# Side chains at the interface of a palmitoyl-protein hydrolase minibinder

The binder covers a largely hydrophobic surface of its target, a palmitoyl-protein hydrolase from jawed vertebrates. Helices rich in leucine, methionine and phenylalanine form much of this surface, alongside loops and short strands. The binder has 68 residues in three helices.

Target sequence: MREIVVAGGGCGGASSPGRPLPAPQVKLYVYDLSKGLARRLSPIMLGKQLEGIWHTSIVVHKDEFFFGSGGISSCPPGRTLLGPPDSVVDVGSTEVTEEIFLEYLSSLGESLFRSEAYNIFENNCNTFSNEVAQFLTGRKIPSYITDLPSEILSTPFGQALRPFLDSIAIQPPGGSPVGRPNGQS

Starting binder: DDESRERRRRLRKAFASFLAEIIAAFLGLDDEDAEEIAEELEDPIEDYFDDVDDETLDELEELLRELQ

Predicted complex (target, then binder):
């Protein structure tokens, strides 16, 4: 996994001399980690209807960027282990250059989004996507994604699981992406 | 009685596996870690499976069978 993305040759939107290049587009890739089953299981298990369990990533400058328990990572768009995204959201365009963006990500990776700060409810992949979207475009990602933790935690089942899930988020980020969960406290 | 207890245990394990796969994916962990999360999830969810009625268990069993 890499924190730094090497720019591809994809700035091919050049126009007539003296015109600025087209602003890079920012996309949000959205993945349902439940593969469609959250819609069917959530009324039974939670007593509340969910439409999915969302993971998201930001696609800009021809790379896909996301935050997990191992920190900020990148890959070619659509090449995560999750396969193709279930949907793609247009977040807008950005005037932030790739150089400035990579410096920004480096700073985030040493602060708000270091691996040790990962928490499945409070500081996760969607928290990262939302922060990055606002930095690049001034726009938030769709609220149904960022509302998911509060929707889950509003249920008795979600509250019962929270201590276990919080301990996983604390234990795995030790600088190793292959940490065993230490759920015993 | 014994069969009901065994059925609940089987469904608890299946649901723990399903949740563990989601959790592991969310954390960026692999299948080996997912299996360990599933084993650790069995205790936290045990009370739910002890208390859920048979109609709900039937519905849950049908849905979880589709994962396989």
């Amino acid at each position: 996994m890499r924190e730094i993305v090497v720019a591809g040759g994809g700035c091919g939107g050049a126009s007539s001399p003296g015109r600025p290049l087209p602003a890079p587009q920012v996309k949000l890739y959205v993945y349902d980690l439940s593969k469609g089953l959250a819609r069917r299981l959530s009324p039974i298990m939670l007593g509340k209807q969910l439409e999915g369990i969302w993971h998201t990533s930001i696609v800009v400058h021809k790379d896909e960027f996301f935050f997990g328990s191992g920190g900020i990572s990148s890959c070619p768009p659509g090449r995560t282990l999750l396969g193709p995204p279930d949907s793609v959201v247009d977040v807008g365009s950005t005037e932030v250059t790739e150089e400035i963006f990579l410096e920004y990500l480096s700073s985030l990776g040493e602060s708000l989004f270091r691996s040790e700060a990962y928490n499945i409810f409070e500081n996760n992949c969607n928290t990262f996507s939302n922060e990055v979207a606002q930095f690049l475009t001034g726009r938030k990602i769709p609220s149904y994604i960022t509302d998911l933790p509060s929707e889950i935690l509003s249920t008795p089942f979600g509250q019962a699981l929270r201590p276990f899930l919080d301990s996983i988020a604390i234990q795995p980020p030790g600088g190793s992406p292959v940490g065993r969960p230490n759920g015993q406290s | 009685d014994d069969e009901s207890r065994e059925r609940r245990r089987r469904l608890r394990k299946a649901f723990a596996s399903f949740l563990a796969e989601i959790i592991a994916a969310f954390l960026g962990l692999d299948d080996e870690d997912a299996e360990e999360i599933a084993e650790e999830l069995e205790d936290p969810i045990e009370d739910y499976f002890d208390d859920v009625d048979d109609e709900t268990l039937d519905e849950l069993e049908e849905l979880l069978r589709e994962l396989q």

All structures here are computed, and every verdict rests on a predicted interface score rather than a measured affinity. Each candidate makes substitutions in the binder and is compared with the running best, initially the starting design. Substitutions carry forward only where stated.

## Candidate 1

Tryptophan goes in place of Ile22, which touches target Leu33, Ser34 and Ile53. Serine in place of Ile37 and phenylalanine in place of Leu41 alter contacts with target Phe164. Together they are predicted to weaken binding greatly, and no reliable pose emerges. Crowding or lost hydrophobic contact could be responsible.

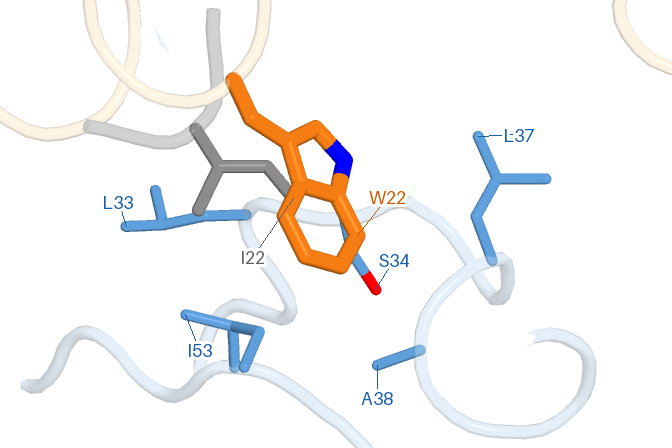
Tryptophan in place of Ile22, with the old side chain gray, the new one orange, and target Leu33, Ser34 and Ile53 blue. In every panel, a dashed line is a polar contact in that particular model; the discussion ignores those that don't recur across predictions.

## Candidate 2

Glycine in place of Ile45 removes a second-helix side chain that rests against target Phe157. The candidate comes out far behind in the prediction, without a dependable pose. Glycine probably both leaves a cavity and loosens the helix.

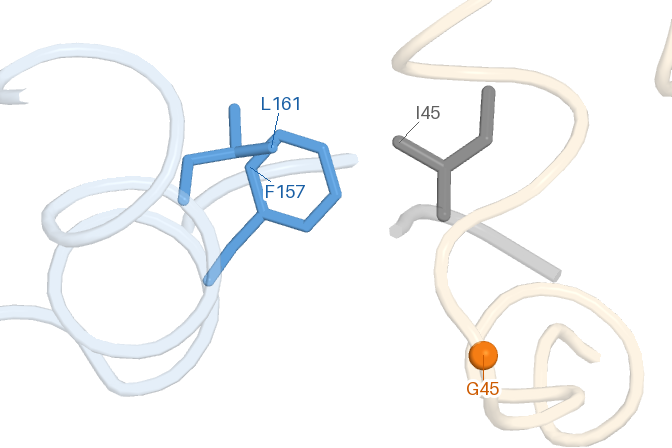
Glycine in place of Ile45, overlaid on the earlier pose near target Phe157 and Leu161.

## Candidate 3

Threonine in place of Leu19, which meets target Phe157, accompanies leucine in place of Glu32 and aspartate in place of Glu36, neither in steady contact. This is a much poorer predicted binder. None of the new residues holds a target contact. The small, polar threonine is the likeliest cause, though it is not tested alone.

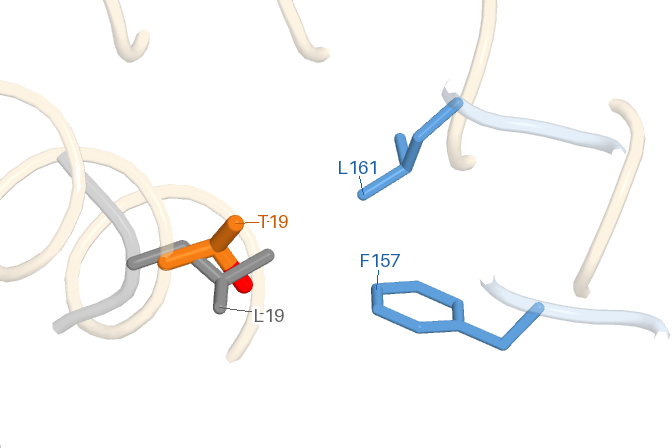
Threonine in place of Leu19, beside target Phe157 and Leu161.

## Candidate 4

The substitutions are isoleucine in place of Leu19 (on target Phe157), arginine in place of Glu40 (on target Phe164) and methionine in place of Leu64 (grazing target Leu41). Predicted binding is essentially unchanged. Ile19 and Arg40 keep their partners, while Met64 has none. The charge reversal may be tolerated because either side chain can lay its carbon stem against Phe164.

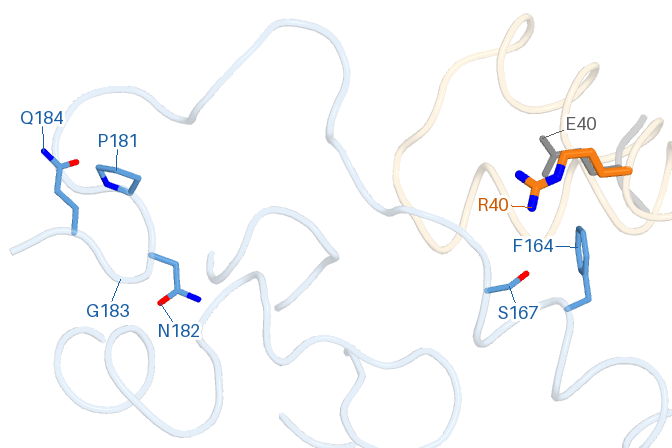
Arginine in place of Glu40, near target Phe164 and Ser167.

## Candidate 5

Glutamine goes in place of Phe26, which touches target Leu33, His55, Ile120, Asn124 and Cys125 and makes a backbone hydrogen bond to Tyr118. With it come arginine in place of Glu40 (on target Phe164) and isoleucine in place of Leu60 (on target Met45). The prediction comes out about level. Gln26 keeps only Leu33, Ile120 and the hydrogen bond, while Arg40 adds target Pro173 and Ile60 adds target Ile44. The ring appears dispensable, unless those gains mask its loss.

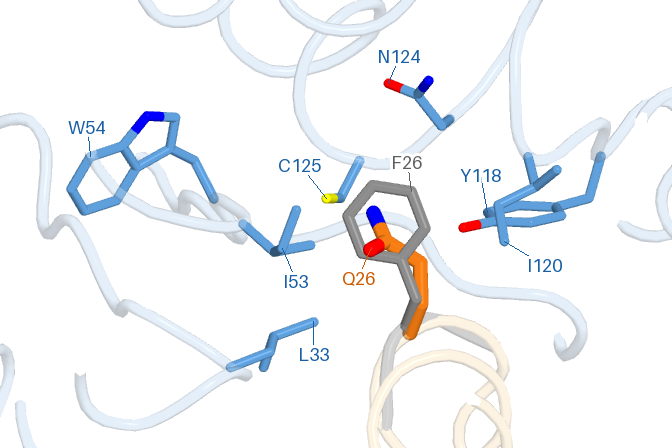
Glutamine in place of Phe26, among target Leu33, Tyr118, Ile120 and Cys125.

## Candidate 6

Methionine in place of Phe26 changes only the ring lying between target Leu33, His55 and Ile120. It is predicted to improve binding and becomes the running best. Met26 keeps the same partners as glutamine did, including the backbone bond to target Tyr118. A flexible, nonpolar chain may fit here more comfortably than a rigid ring, despite touching less.

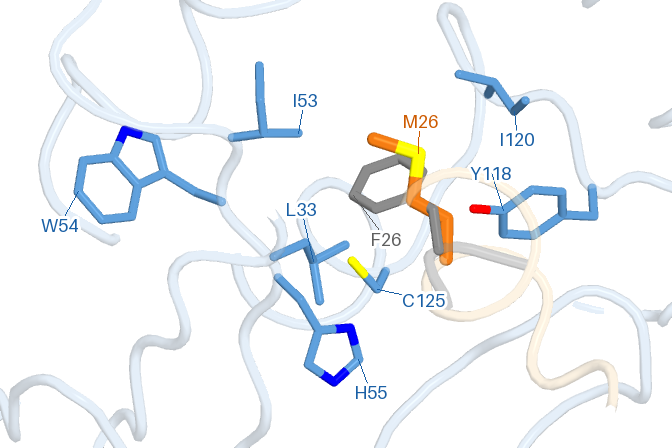
Methionine in place of Phe26, with target Leu33, His55, Tyr118 and Ile120.

## Candidate 7

Arginine in place of Ile45 puts a charge at a contact with target Phe157. The result is far inferior by the score. Arg45 finds no steady partner, and the binder also loses contacts with target Leu33, Ile53 and Phe164. As with glycine, removing hydrophobic support here seems to unsettle the wider interface.

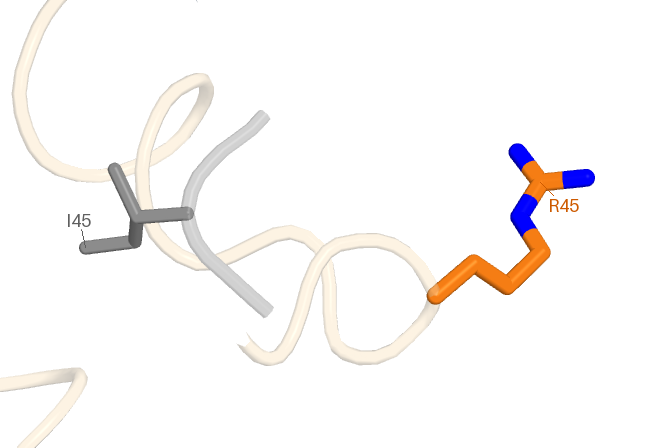
Arginine in place of Ile45, with the old binder overlaid on the new pose and no target residue close enough to draw.

## Candidate 8

This candidate has valine in place of Leu19 (now grazing target Leu161), lysine in place of Glu40 (on target Phe164) and phenylalanine in place of Leu63 (on target Arg40 and Leu41). The set is predicted to impair binding severely. Val19 only brushes target Phe157, Lys40 keeps its contact, and Phe63 adds target Leu37. Binder Tyr48 and Leu60 lose their hold on target Ile44, perhaps because the new ring displaces the helices or valine is too short.

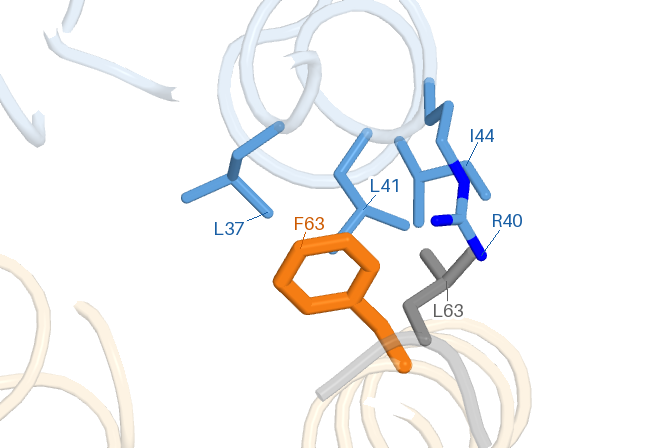
Phenylalanine in place of Leu63, by target Leu37, Arg40, Leu41 and Ile44.

## Candidate 9

Tyrosine goes in place of binder Leu41, which lies against target Phe164. Predicted binding weakens drastically, and the pose becomes uncertain. Both aromatic residues tried here accompany such uncertainty, suggesting too little room for a ring.

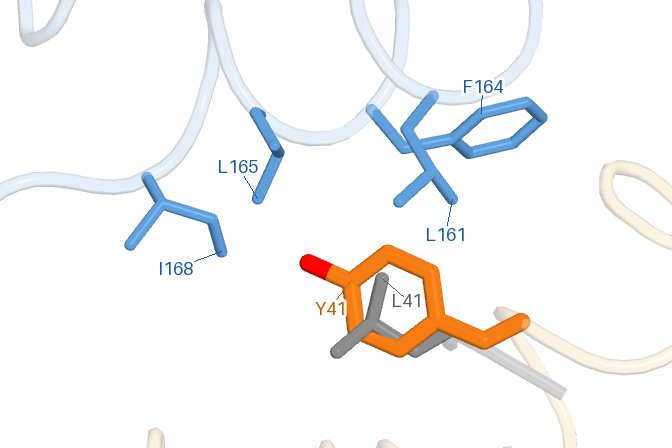
Tyrosine in place of binder Leu41, near target Leu161, Phe164, Leu165 and Ile168.

## Candidate 10

Glutamine in place of Leu63 brings an amide to a third-helix contact with target Arg40 and Leu41. It comes out behind in the prediction. Gln63 keeps both partners and gains a hydrogen bond to Arg40, which apparently does not repay the loss of a nonpolar surface against Leu41.

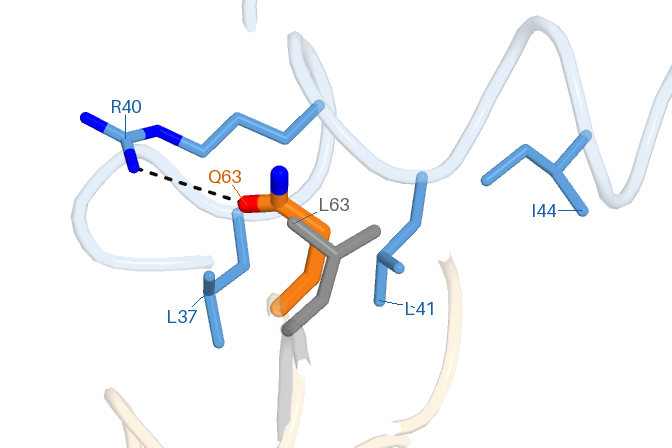
Glutamine in place of Leu63, beside target Arg40 and Leu41.

## Candidate 11

Alanine in place of Met26 (on target Leu33 and Ile120) joins methionine in place of Ile45 (on target Phe157) and phenylalanine in place of Leu27. That leucine hydrogen-bonds through its backbone to target Ser69 and touches Tyr118 and Ile168. This is a far poorer predicted binder. The pose shifts: binder Met45 keeps Phe157, but Ala26 retains only Leu33, and Phe27 moves to target Leu33 and Ile170. Losing the hydrogen bonds to Ser69 and Tyr118 plausibly unmoors the end of the first helix.

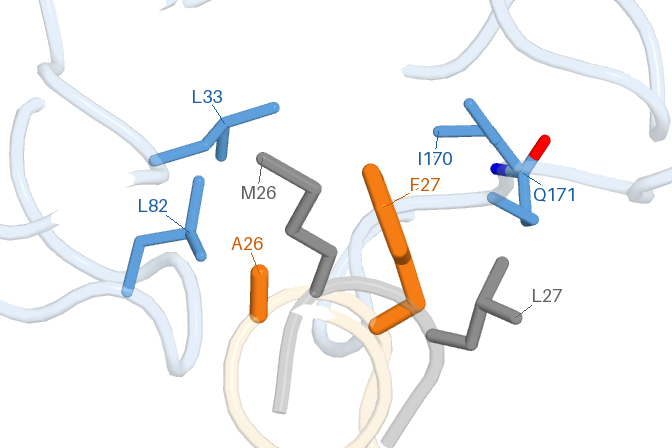
Phenylalanine in place of Leu27 and alanine in place of Met26, with the old binder overlaid on the new pose near target Leu33 and Ile170.

## Candidate 12

Methionine in place of Ile23 lengthens a side chain that touches target Leu165. It is predicted to weaken binding sharply. Met23 merely skims target Ile168, and binder Phe18 and Ile22 lose contacts too. The compact, branched isoleucine probably helps seat the first helix.

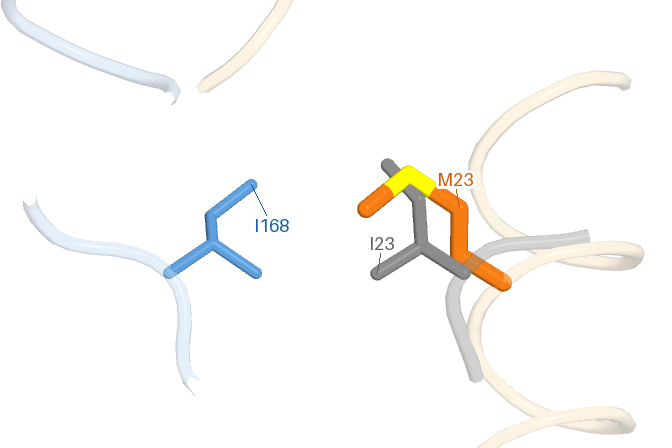
Methionine in place of Ile23, with the old binder overlaid on the new pose near target Ile168.

## Candidate 13

Valine goes in place of Pro44, a neighbor of target Phe164. The score hardly moves. Val44 keeps that contact, and binder Tyr48 switches its backbone partner from target Ile44 to Met45. A small nonpolar side chain seems sufficient.

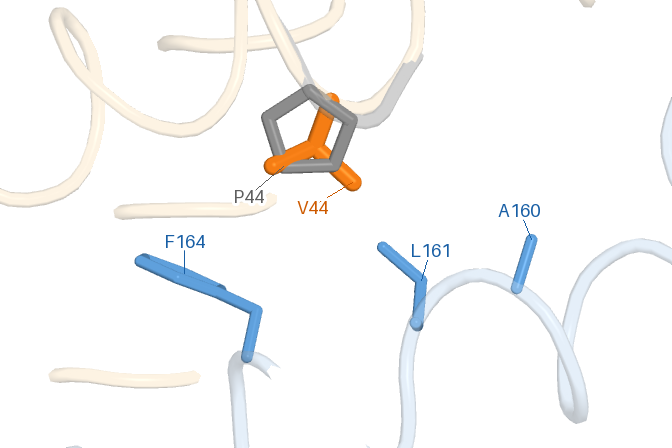
Valine in place of Pro44, near target Ala160, Leu161 and Phe164.

## Candidate 14

Serine in place of Asp30, a loop residue without steady contact, comes with arginine in place of Glu40 (on target Phe164) and glycine in place of Leu67 (on target Leu37). Predicted binding stays much the same. Ser30 remains free, Arg40 keeps its partner, and Gly67 scarcely reaches Leu37, so the binder's tip probably contributes little.

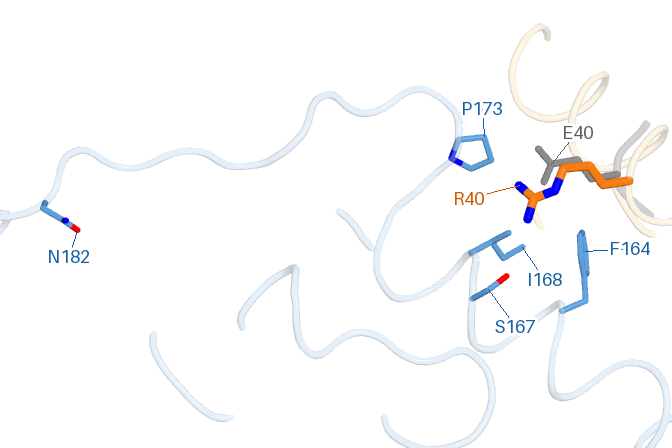
Arginine in place of Glu40, near target Phe164, Ile168 and Pro173.

## Candidate 15

Leucine goes in place of Phe15 (on target Met45 and Phe157), tyrosine in place of Phe18 (on target Ser34, Leu37 and Leu41) and phenylalanine in place of Glu40 (on target Phe164). The combination is inferior by the score. Phe40 keeps its partner, but Leu15 retains only Met45 and Tyr18 only Leu37. Thinner packing along the first helix is a plausible cause.

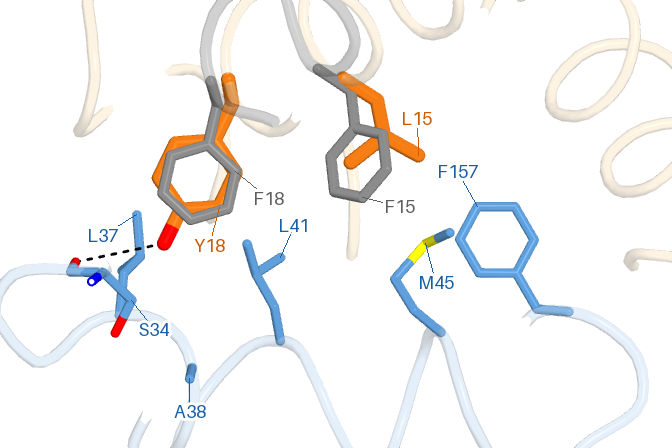
Tyrosine in place of Phe18 and leucine in place of Phe15, by target Leu37, Leu41, Met45 and Phe157.

## Candidate 16

Methionine in place of Leu27 alters the residue that hydrogen-bonds to target Ser69 and touches Tyr118 and Ile168. It is predicted to strengthen binding and is carried forward. Met27 keeps all these contacts, and binder Met26 now reaches target Cys125. The unbranched chain may let the helix end settle more closely.

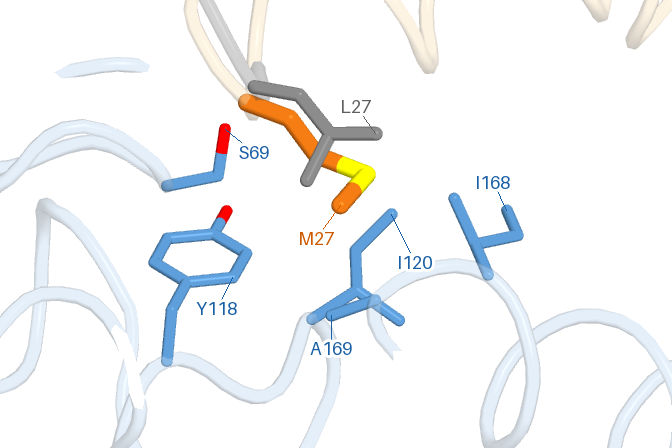
Methionine in place of Leu27, among target Ser69, Tyr118, Ile120 and Ile168.

## Candidate 17

Valine in place of Ile22 (on target Leu33, Ser34 and Ile53) accompanies arginine in place of Glu32 (no steady contact) and isoleucine in place of Leu63 (on target Arg40 and Leu41). The candidate comes out ahead in the prediction, and all three enter the running best. Val22 gives up Ser34, Arg32 stays free, and Ile63 keeps its partners. Binder Leu64 gains target Leu41, while Met26 loses target Cys125. These small shifts neither explain the gain clearly nor single out a substitution.

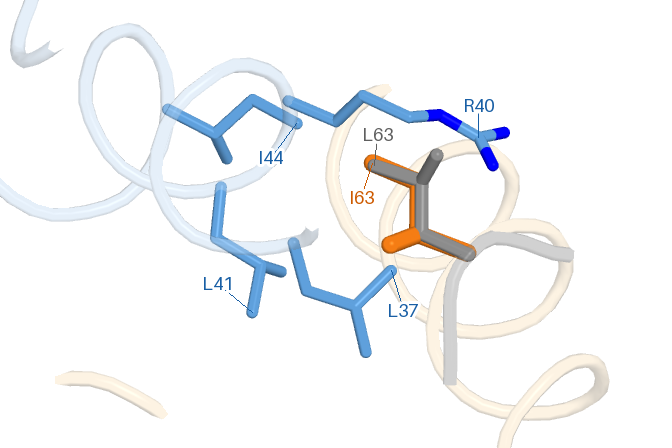
Isoleucine in place of Leu63, beside target Arg40 and Leu41.

## Candidate 18

Proline goes in place of Phe15, which now spans target Leu41, Met45 and Phe157. This is predicted to impair binding heavily. Pro15 keeps only Met45, and binder Met26 loses its hydrogen bond to target Tyr118. Proline removes the bridging ring and probably distorts the helix.

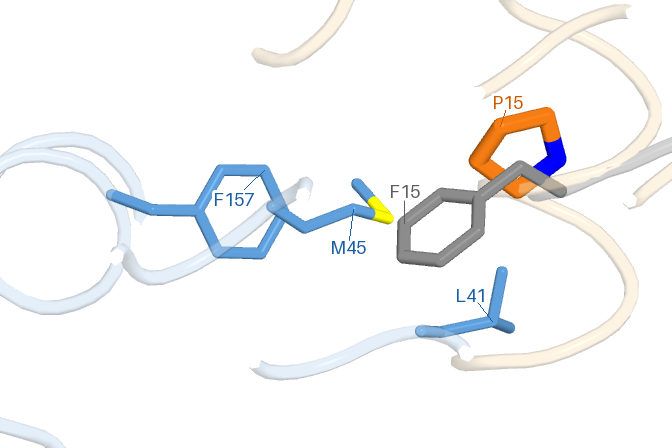
Proline in place of Phe15, near target Leu41, Met45 and Phe157.

## The resulting design

Candidate 17 is the best overall, a far better predicted binder than the start, with a confidently modelled interface. It carries Val22, Met26, Met27, Arg32 and Ile63.

Final binder: DDESRERRRRLRKAFASFLAEVIAAMMGLDDRDAEEIAEELEDPIEDYFDDVDDETLDELEEILRELQ

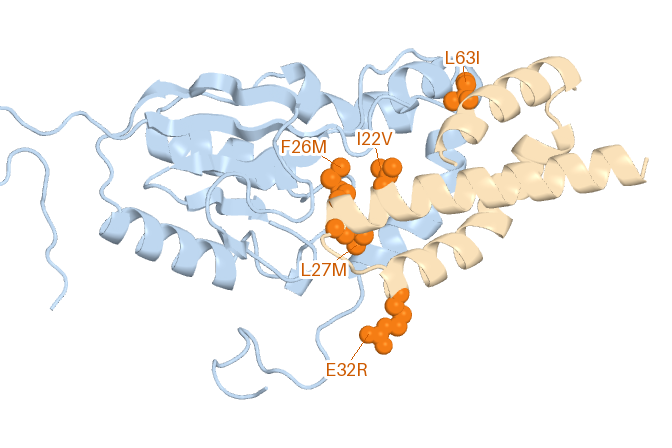
The final complex, with the target pale blue, the binder pale orange, and side chains that differ from the start as orange spheres.

## What this target wants

The predictions favor flexible, nonpolar side chains at the end of the first helix. Methionine suits binder positions 26 and 27, with backbone hydrogen bonds to target Tyr118 and Ser69 preserved.

Nearby, they favor compact, branched residues: valine or isoleucine at 22 against target Leu33 and Ile53, and isoleucine at 23 against target Leu165. Binder Phe15 and Phe18 cover the target helix bearing Leu37, Leu41 and Met45. Binder Leu41 and Ile45 meet target Phe164 and Phe157, while position 63 suits isoleucine or leucine against target Arg40 and Leu41. Binder positions 40, 44 and 67 appear more forgiving.

The predictions disfavor proline at binder position 15, methionine at 23, tyrosine at 41, glycine or arginine at 45, and glutamine at 63. Smaller residues at 19 and new rings at 22, 27, 41 or 63 are also suspect, although that evidence comes largely from combined substitutions.